# An antibody Fv against an Acb2/Tad1 hairpin domain-containing protein

The starting design was an antibody Fv that sat along a helix of its target, an Acb2/Tad1 hairpin domain-containing protein. All structures and binding effects here were predicted from modelled interfaces, and none was measured.

Target: MHHDFKHHAPKDDATVAAHELVRRDIDALWANLDVVLPTGREKAVVKTKLEEAMFWANAAIARSQ

Starting design: VH: QVQLVQSGAEVKKPGSSVKVSCKASGGTFSKSIIHWVRQAPGQGLEWIGRILPLLDRKNYNQKFKGRATITADKSTSTAYMELSSLRSEDTAVYYCARDEIGGVMRLEYWGQGTLVTVSS VL: QIQLTQSPSSLSASVGDRVTITCSASSSVSYIYWYQQKPGKAPKAWIYYTDTLESGVPSRFSGSGSGTDYTLTISSLQPEDFATYYCQQHEDSTYTFGGGTKVEIK

Predicted structure:
Amino acid sequence: MHHDFKHHAPKDDATVAAHELVRRDIDALWANLDVVLPTGREKAVVKTKLEEAMFWANAAIARSQ
Amino acid sequence: QVQLVQSGAEVKKPGSSVKVSCKASGGTFSKSIIHWVRQAPGQGLEWIGRILPLLDRKNYNQKFKGRATITADKSTSTAYMELSSLRSEDTAVYYCARDEIGGVMRLEYWGQGTLVTVSS
Amino acid sequence: QIQLTQSPSSLSASVGDRVTITCSASSSVSYIYWYQQKPGKAPKAWIYYTDTLESGVPSRFSGSGSGTDYTLTISSLQPEDFATYYCQQHEDSTYTFGGGTKVEIK
């Protein structure tokens, strides 16, 4: 799957803040699910899906520049 | 308000076990995450493990796996940490600390500490 | 597991000084958490998510950093700030702490 990831620095403070809010929310959700979910294949898939969600959210923010 | 009160100091011989208790008040105990952290005299902090009492879900620092056992009793709102095969290097203050499921994962509230001394 | 190295291990400073404490991670982490501990007392949660002050923490404290390099700064040291400060991470689901930085009166 191809992402339009920019390797450039974010262009303004609002863009930086948006990326940080996405990261914070995804990381907090994973930290809580990591406690709740039993070890196994399904838990590993949940982590992967959250990482994918974060990548797509960041791509959306980057494209709006 | 959340309070964590720990059992009193203990003196143990090498090779024995110790069980430290941490009684929580305030908040919903079964949804708390109770952590155990120790501090040897003059040294830093070392994480032992955690329990989510709601689900009896436990995670341990690999260093302590096989020696540490963390349990909880929801009816008394009390968590326990048992450390077996004690050595002099296990002399430390043992803290419990509380985090809350559904929020920011951090060690927000701490008990007063329990000094465990291992000496012959 | 990710190791945290704090620097310096101790420092002496005067009231009013600017103090900077560093925390270096052995691999990249998303967040660093800071704790203040006074002698004979349990640690207190101080800063979470790298830069967010816990309730009641004076605004002279700040946190910053990313990747492997993080700092705690006290802009104008006060008498009540003399303590040991620990950084902490749990990126790899194992909680690890830095070795601590003791801030003493000069």

HC and LC mark the binder's heavy and light chains, and unprefixed residues belong to the target. Numbering is sequential along each chain.

At one end of the site, LC Y31 lay against R23, R24 and D27, with LC Y49 also on R24. In the middle, the backbones of HC G102 and HC G103 hydrogen-bonded to N32. Farther along, HC R50 and LC S93 held D34, hydrophobic HC side chains covered V35 and V36, and HC R57 reached the loop beyond. Each candidate was built on, and compared with, the best design so far, called the incumbent.

## The light chain beside R24

With LC Y49F, predicted binding stayed put, and the starting design remained the incumbent. Phenylalanine rested on R24 as tyrosine had, suggesting that the hydroxyl added little in this setting.

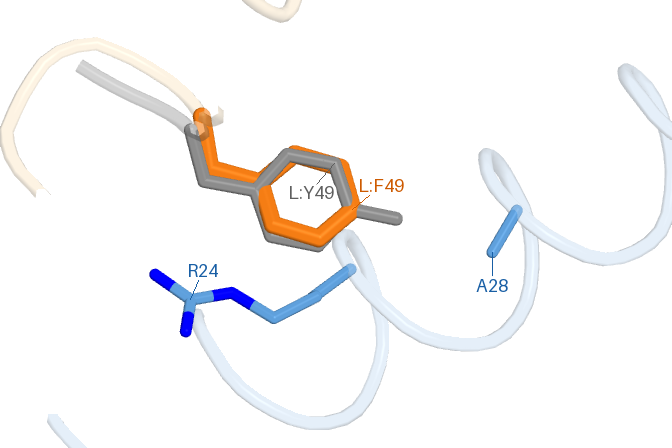
LC Y49F is shown near R24 and A28, with the old side chain gray, the new one orange and target residues blue. Each close-up shows one of several predicted models, with close polar atoms joined by dashes; the discussion ignores those that don't recur across predictions.

After LC Y49W, the binder was predicted to hold on about as tightly as the incumbent, which was kept. The larger ring still lay against R24 and found no new partner.

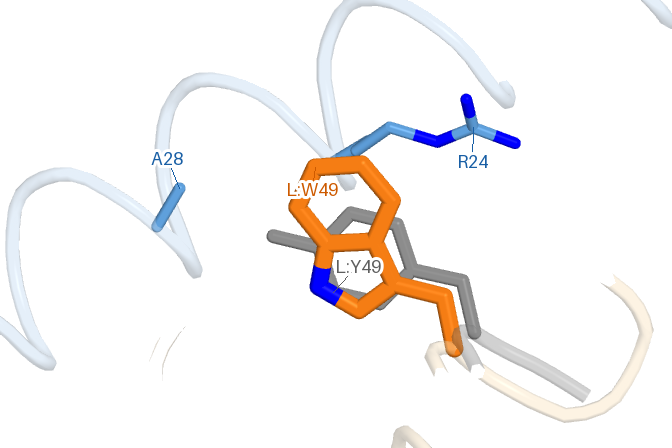
LC Y49W is shown beside target R24 and A28.

With HC G102E and LC Y49K in place, the candidate underperformed the incumbent in predicted binding and was dropped. No reliable pose emerged. Glutamate may have disturbed the glycine backbone that bonded to N32, or lysine may have been repelled by R24, but the effects could not be separated.

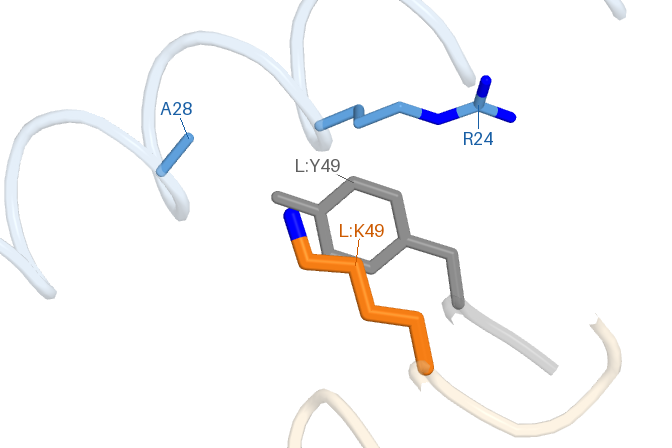
LC Y49K is shown with target R24 and A28.

## The heavy chain around D34, V35 and V36

The predicted outcome for HC R57G was a loss against the incumbent. Arginine had hydrogen-bonded to the V36 backbone and leaned on P38. The new pose was uncertain, but glycine has no side chain to do either job.

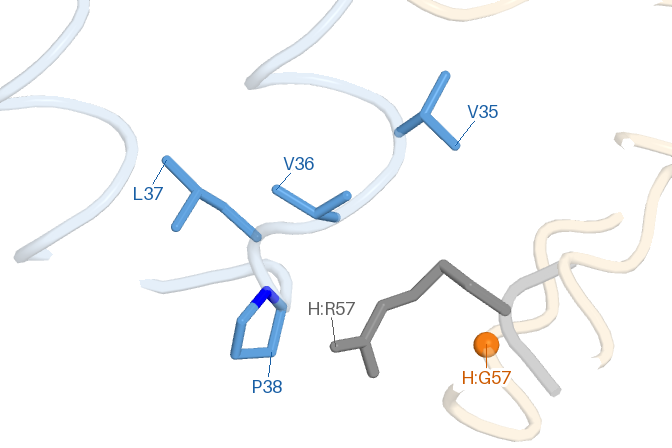
HC R57G is shown with target V35, V36, L37 and P38.

The pair HC R50T and HC L52I was computed to lower affinity. Both original residues had touched V35, and the arginine had formed a salt bridge with D34. Losing that bridge was a plausible cause, though the paired change and unresolved pose left the question open.

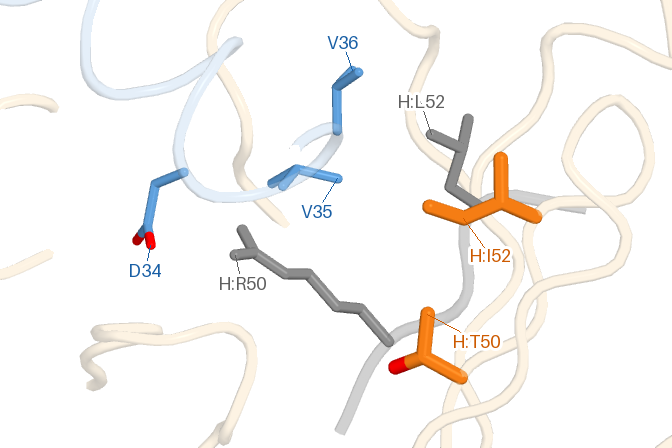
HC R50T and HC L52I are shown with target D34, V35 and V36.

In the modelling, HC L52V alone appeared to compromise binding. There was no dependable pose to inspect, but the shorter, beta-branched valine may have been unable to cover V35 as leucine had.

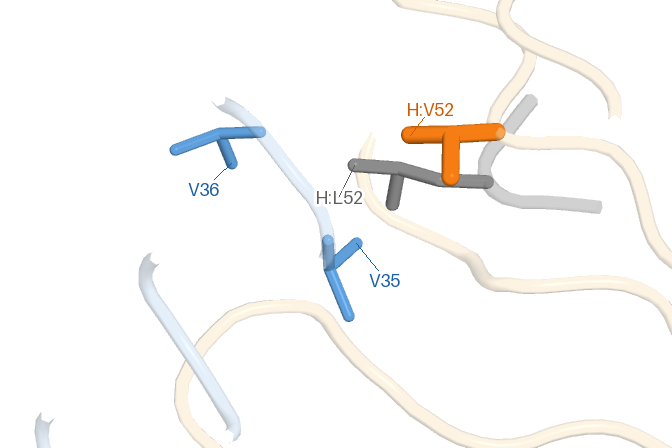
HC L52V is shown near target V35 and V36.

With HC E100S, predicted binding stayed about level, so the substitution was not kept. Both side chains only grazed N32. Neighbouring HC I101 lost its packing on N32, V35 and V36 at no evident cost, which the contacts did not explain.

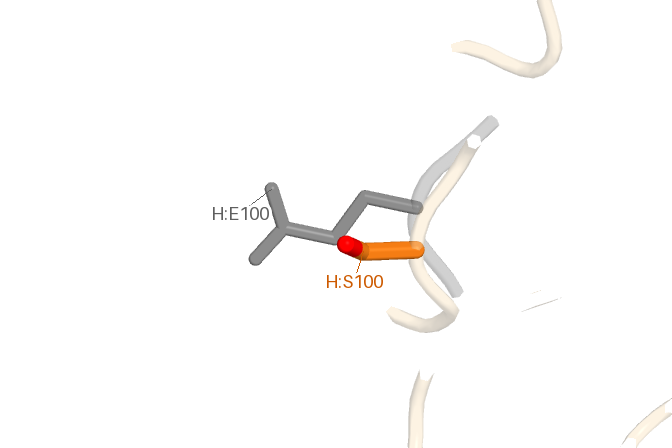
HC E100S is shown with no target residue close enough to draw.

After HC R50D, the binder was expected to hold the target more loosely than the incumbent did. It could not be placed with confidence. An acid had replaced the positive partner of D34, probably turning attraction into repulsion.

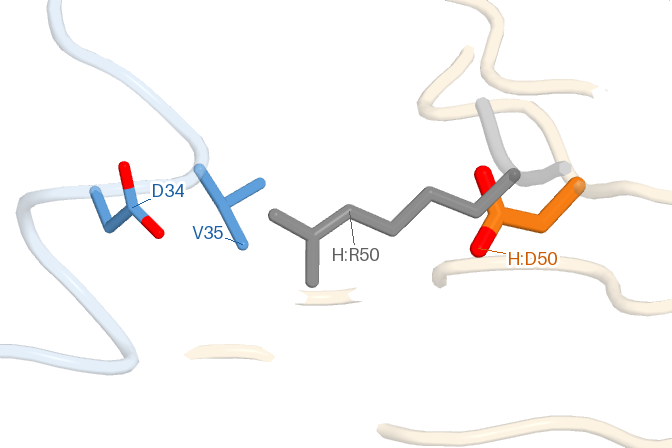
HC R50D is shown beside target D34 and V35.

With HC I101E in place, predicted binding fell short of the incumbent, still the starting design. Isoleucine had packed against N32, V35 and V36. The new pose was unreliable, but burying a carboxylate against valines would likely cost hydration with little in return.

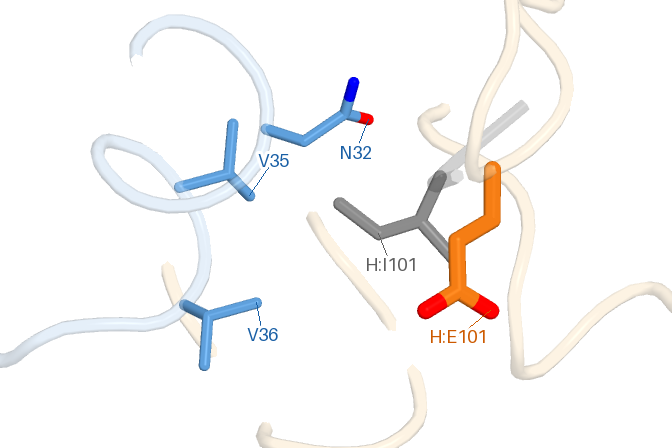
HC I101E is shown with target N32, V35 and V36.

For HC I33V with HC I101L, the predicted outcome was a gain, and this candidate became the incumbent. HC V33 kept the contact with V35, while HC L101 packed only on V36. HC R50 also gained a hydrogen bond to the D34 backbone. Reshaping the hydrophobic patch may have let the helix settle better, but neither substitution could take the credit alone.

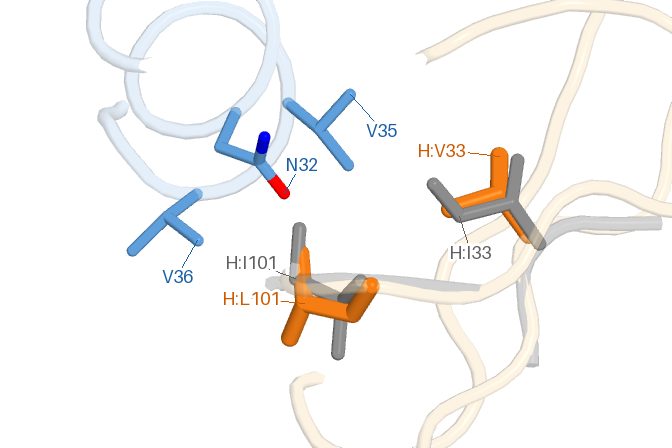
HC I33V and HC I101L are shown with target N32, V35 and V36.

## The light chain from R23 to D34

LC Y31T was computed to roughly preserve affinity and was not adopted. Tyrosine had covered R23, R24 and D27 and bonded to the R24 backbone, whereas threonine only brushed R23 and D27. New packing of LC S30 on R23 may have compensated.

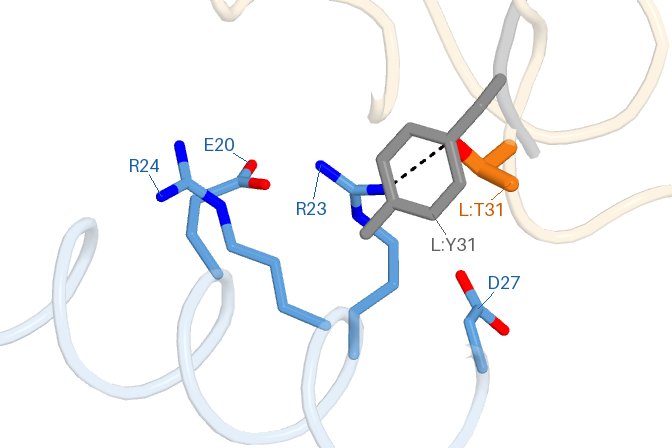
LC Y31T is shown with target E20, R23, R24 and D27.

LC S93E appeared to weaken predicted binding and was set aside. Serine had hydrogen-bonded to D34. Glutamate instead brought a negative charge close to that carboxylate, a likely source of repulsion.

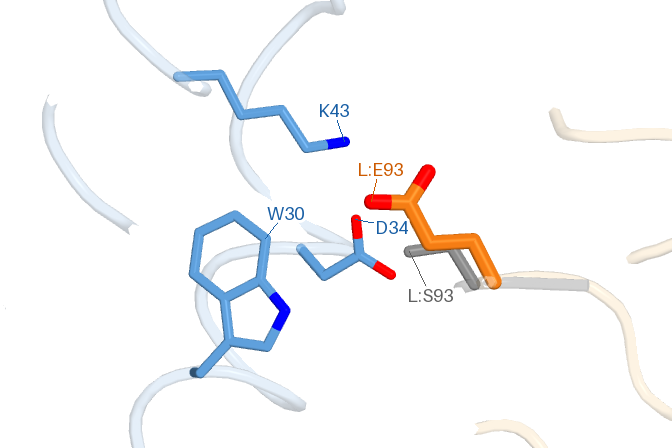
LC S93E is shown with target W30, D34 and K43.

With LC Y31F and LC T52D together, predicted binding went up, giving a new incumbent. LC F31 kept the packing on R23, R24 and D27 without the backbone hydrogen bond. LC D52 formed a salt bridge with R24, which threonine had scarcely reached. LC Y49 also gained packing on D27 and hydrogen bonds to D27 and the R24 backbone. This candidate alone could not show which substitution mattered.

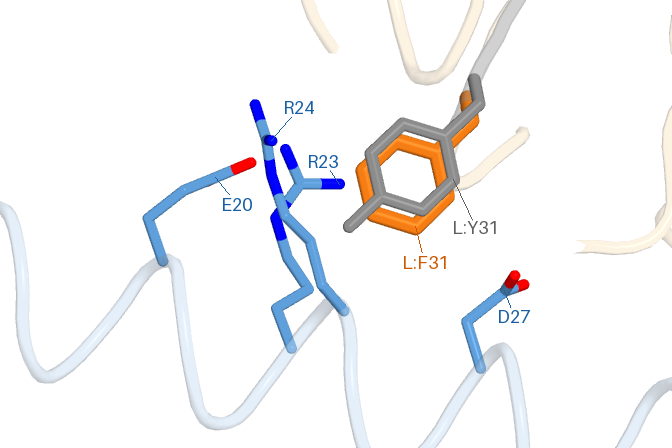
LC Y31F is shown with target E20, R23, R24 and D27.

## Both ends of the site

After HC R50L and LC Y49E, the binder was predicted to hold on far more loosely than the incumbent, which stayed. Leucine made no lasting contact, giving up arginine's hold on D34 and V35. LC E49 formed a salt bridge with R24 but lost the ring's packing and the D27 contacts. Elsewhere, HC R57 shifted its hydrogen bond from V36 to L37 and approached the like-charged K43. Losing HC R50 probably contributed, as in earlier candidates, though its share was unknown.

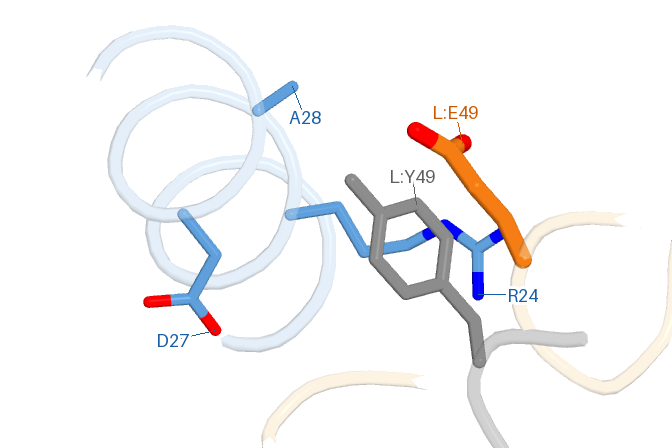
LC Y49E is shown with target R24, D27 and A28.

With the reversion LC D52T in place, the binder outperformed the incumbent in predicted binding and replaced it. The salt bridge to R24 became a hydrogen bond, perhaps a better trade because a neutral hydroxyl is cheaper to strip of water. Only LC Y31F now remained from the earlier pair, pointing to phenylalanine as the useful change.

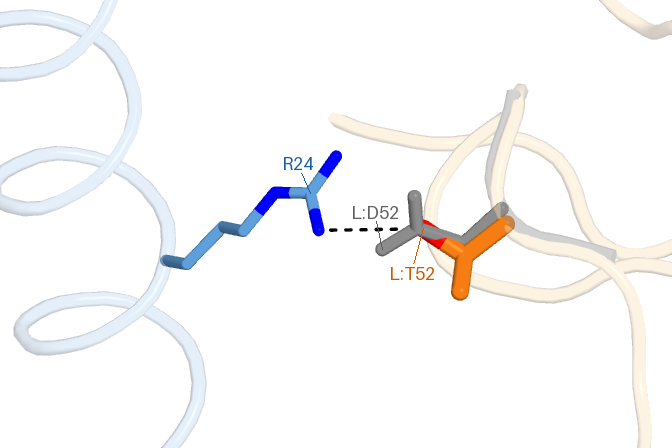
LC D52T is shown beside target R24.

The predicted outcome for LC T52N was a loss, so threonine stayed. Asparagine hardly reached R24 and lost the hydrogen bond, suggesting that polarity was not enough without suitable geometry. HC M105 gained packing on N32, apparently too little to compensate.

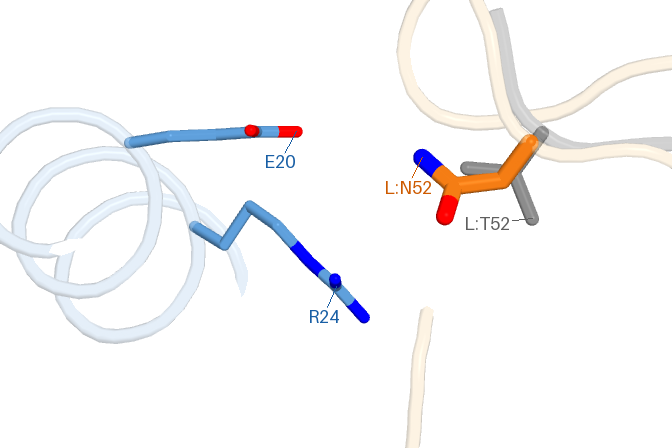
LC T52N is shown with target E20 and R24.

LC Y49F, tried on this newer background, was computed to enhance affinity and was carried forward. Phenylalanine kept the packing on R24 while giving up tyrosine's hydrogen bonds and its contact with D27. Those losses did not explain the gain, although the hydroxyl may have cost more to bury than its bonds repaid. The same substitution had been neutral at the start, so its value evidently depended on context.

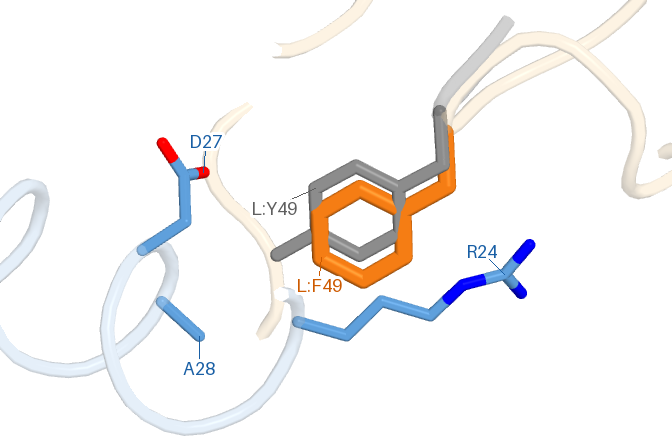
LC Y49F is shown with target R24, D27 and A28.

In the modelling, HC R57Y with LC S30I appeared to compromise binding severely, and the incumbent stood. HC Y57 rested on V36 but lost arginine's hydrogen bond to that backbone and its packing on L37 and P38. LC I30 touched M54, while the former backbone bond to R23 disappeared. New contacts from HC L101 to V35 and LC E91 to K47 suggested a shifted pose, for which either substitution could have been responsible.

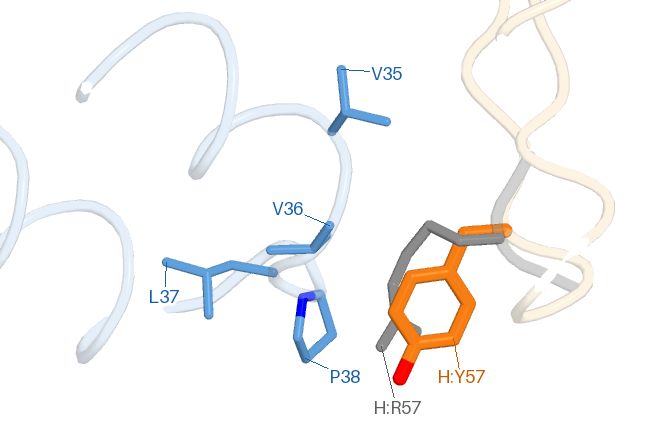
HC R57Y is shown with target V35, V36, L37 and P38.

## The whole interface

The best design carried HC I33V, HC I101L, LC Y31F and LC Y49F. Its predicted binding was far better than the starting design's, and its interface was modelled with confidence.

Final design: VH: QVQLVQSGAEVKKPGSSVKVSCKASGGTFSKSVIHWVRQAPGQGLEWIGRILPLLDRKNYNQKFKGRATITADKSTSTAYMELSSLRSEDTAVYYCARDELGGVMRLEYWGQGTLVTVSS VL: QIQLTQSPSSLSASVGDRVTITCSASSSVSFIYWYQQKPGKAPKAWIYFTDTLESGVPSRFSGSGSGTDYTLTISSLQPEDFATYYCQQHEDSTYTFGGGTKVEIK

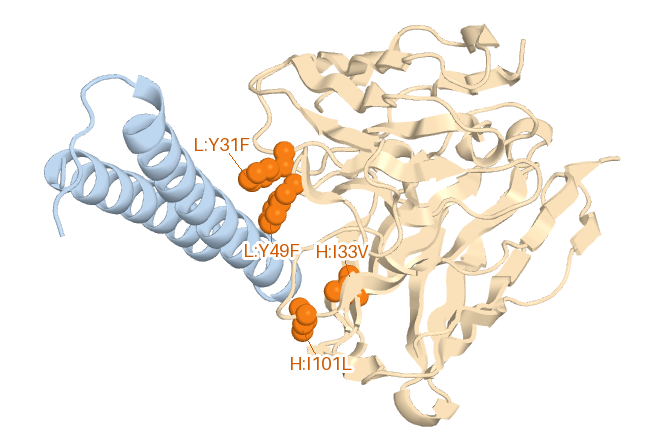
The final complex is shown with the target pale blue, the binder pale orange and side chains that differ from the start as orange spheres.

On the heavy-chain side, the predictions favored arginine at HC 50 to pair with D34, and at HC 57 to reach the V36 backbone and the following loop. Every candidate that replaced either fared worse. V35 and V36 suited aliphatic partners, namely HC V33, HC L52 and HC L55, with HC L101 in the neighbouring loop. Mid-helix, the best design kept the backbone bonds from HC G102 and HC G103 to N32, with HC M105 against A31 and N32.

On the light-chain side, they favored phenylalanine at LC 31 and LC 49 against the stretch from R23 to D27, plus small hydroxyl residues at LC 52 for R24 and LC 93 for D34. LC D51 supplied a salt bridge to R24 in the best design, but acids at LC 49 or LC 52 earned no lasting place. The predictions argued against acids facing D34 or the valine patch, against shortening HC L52, and against assuming that an extra salt bridge or hydrogen bond must help.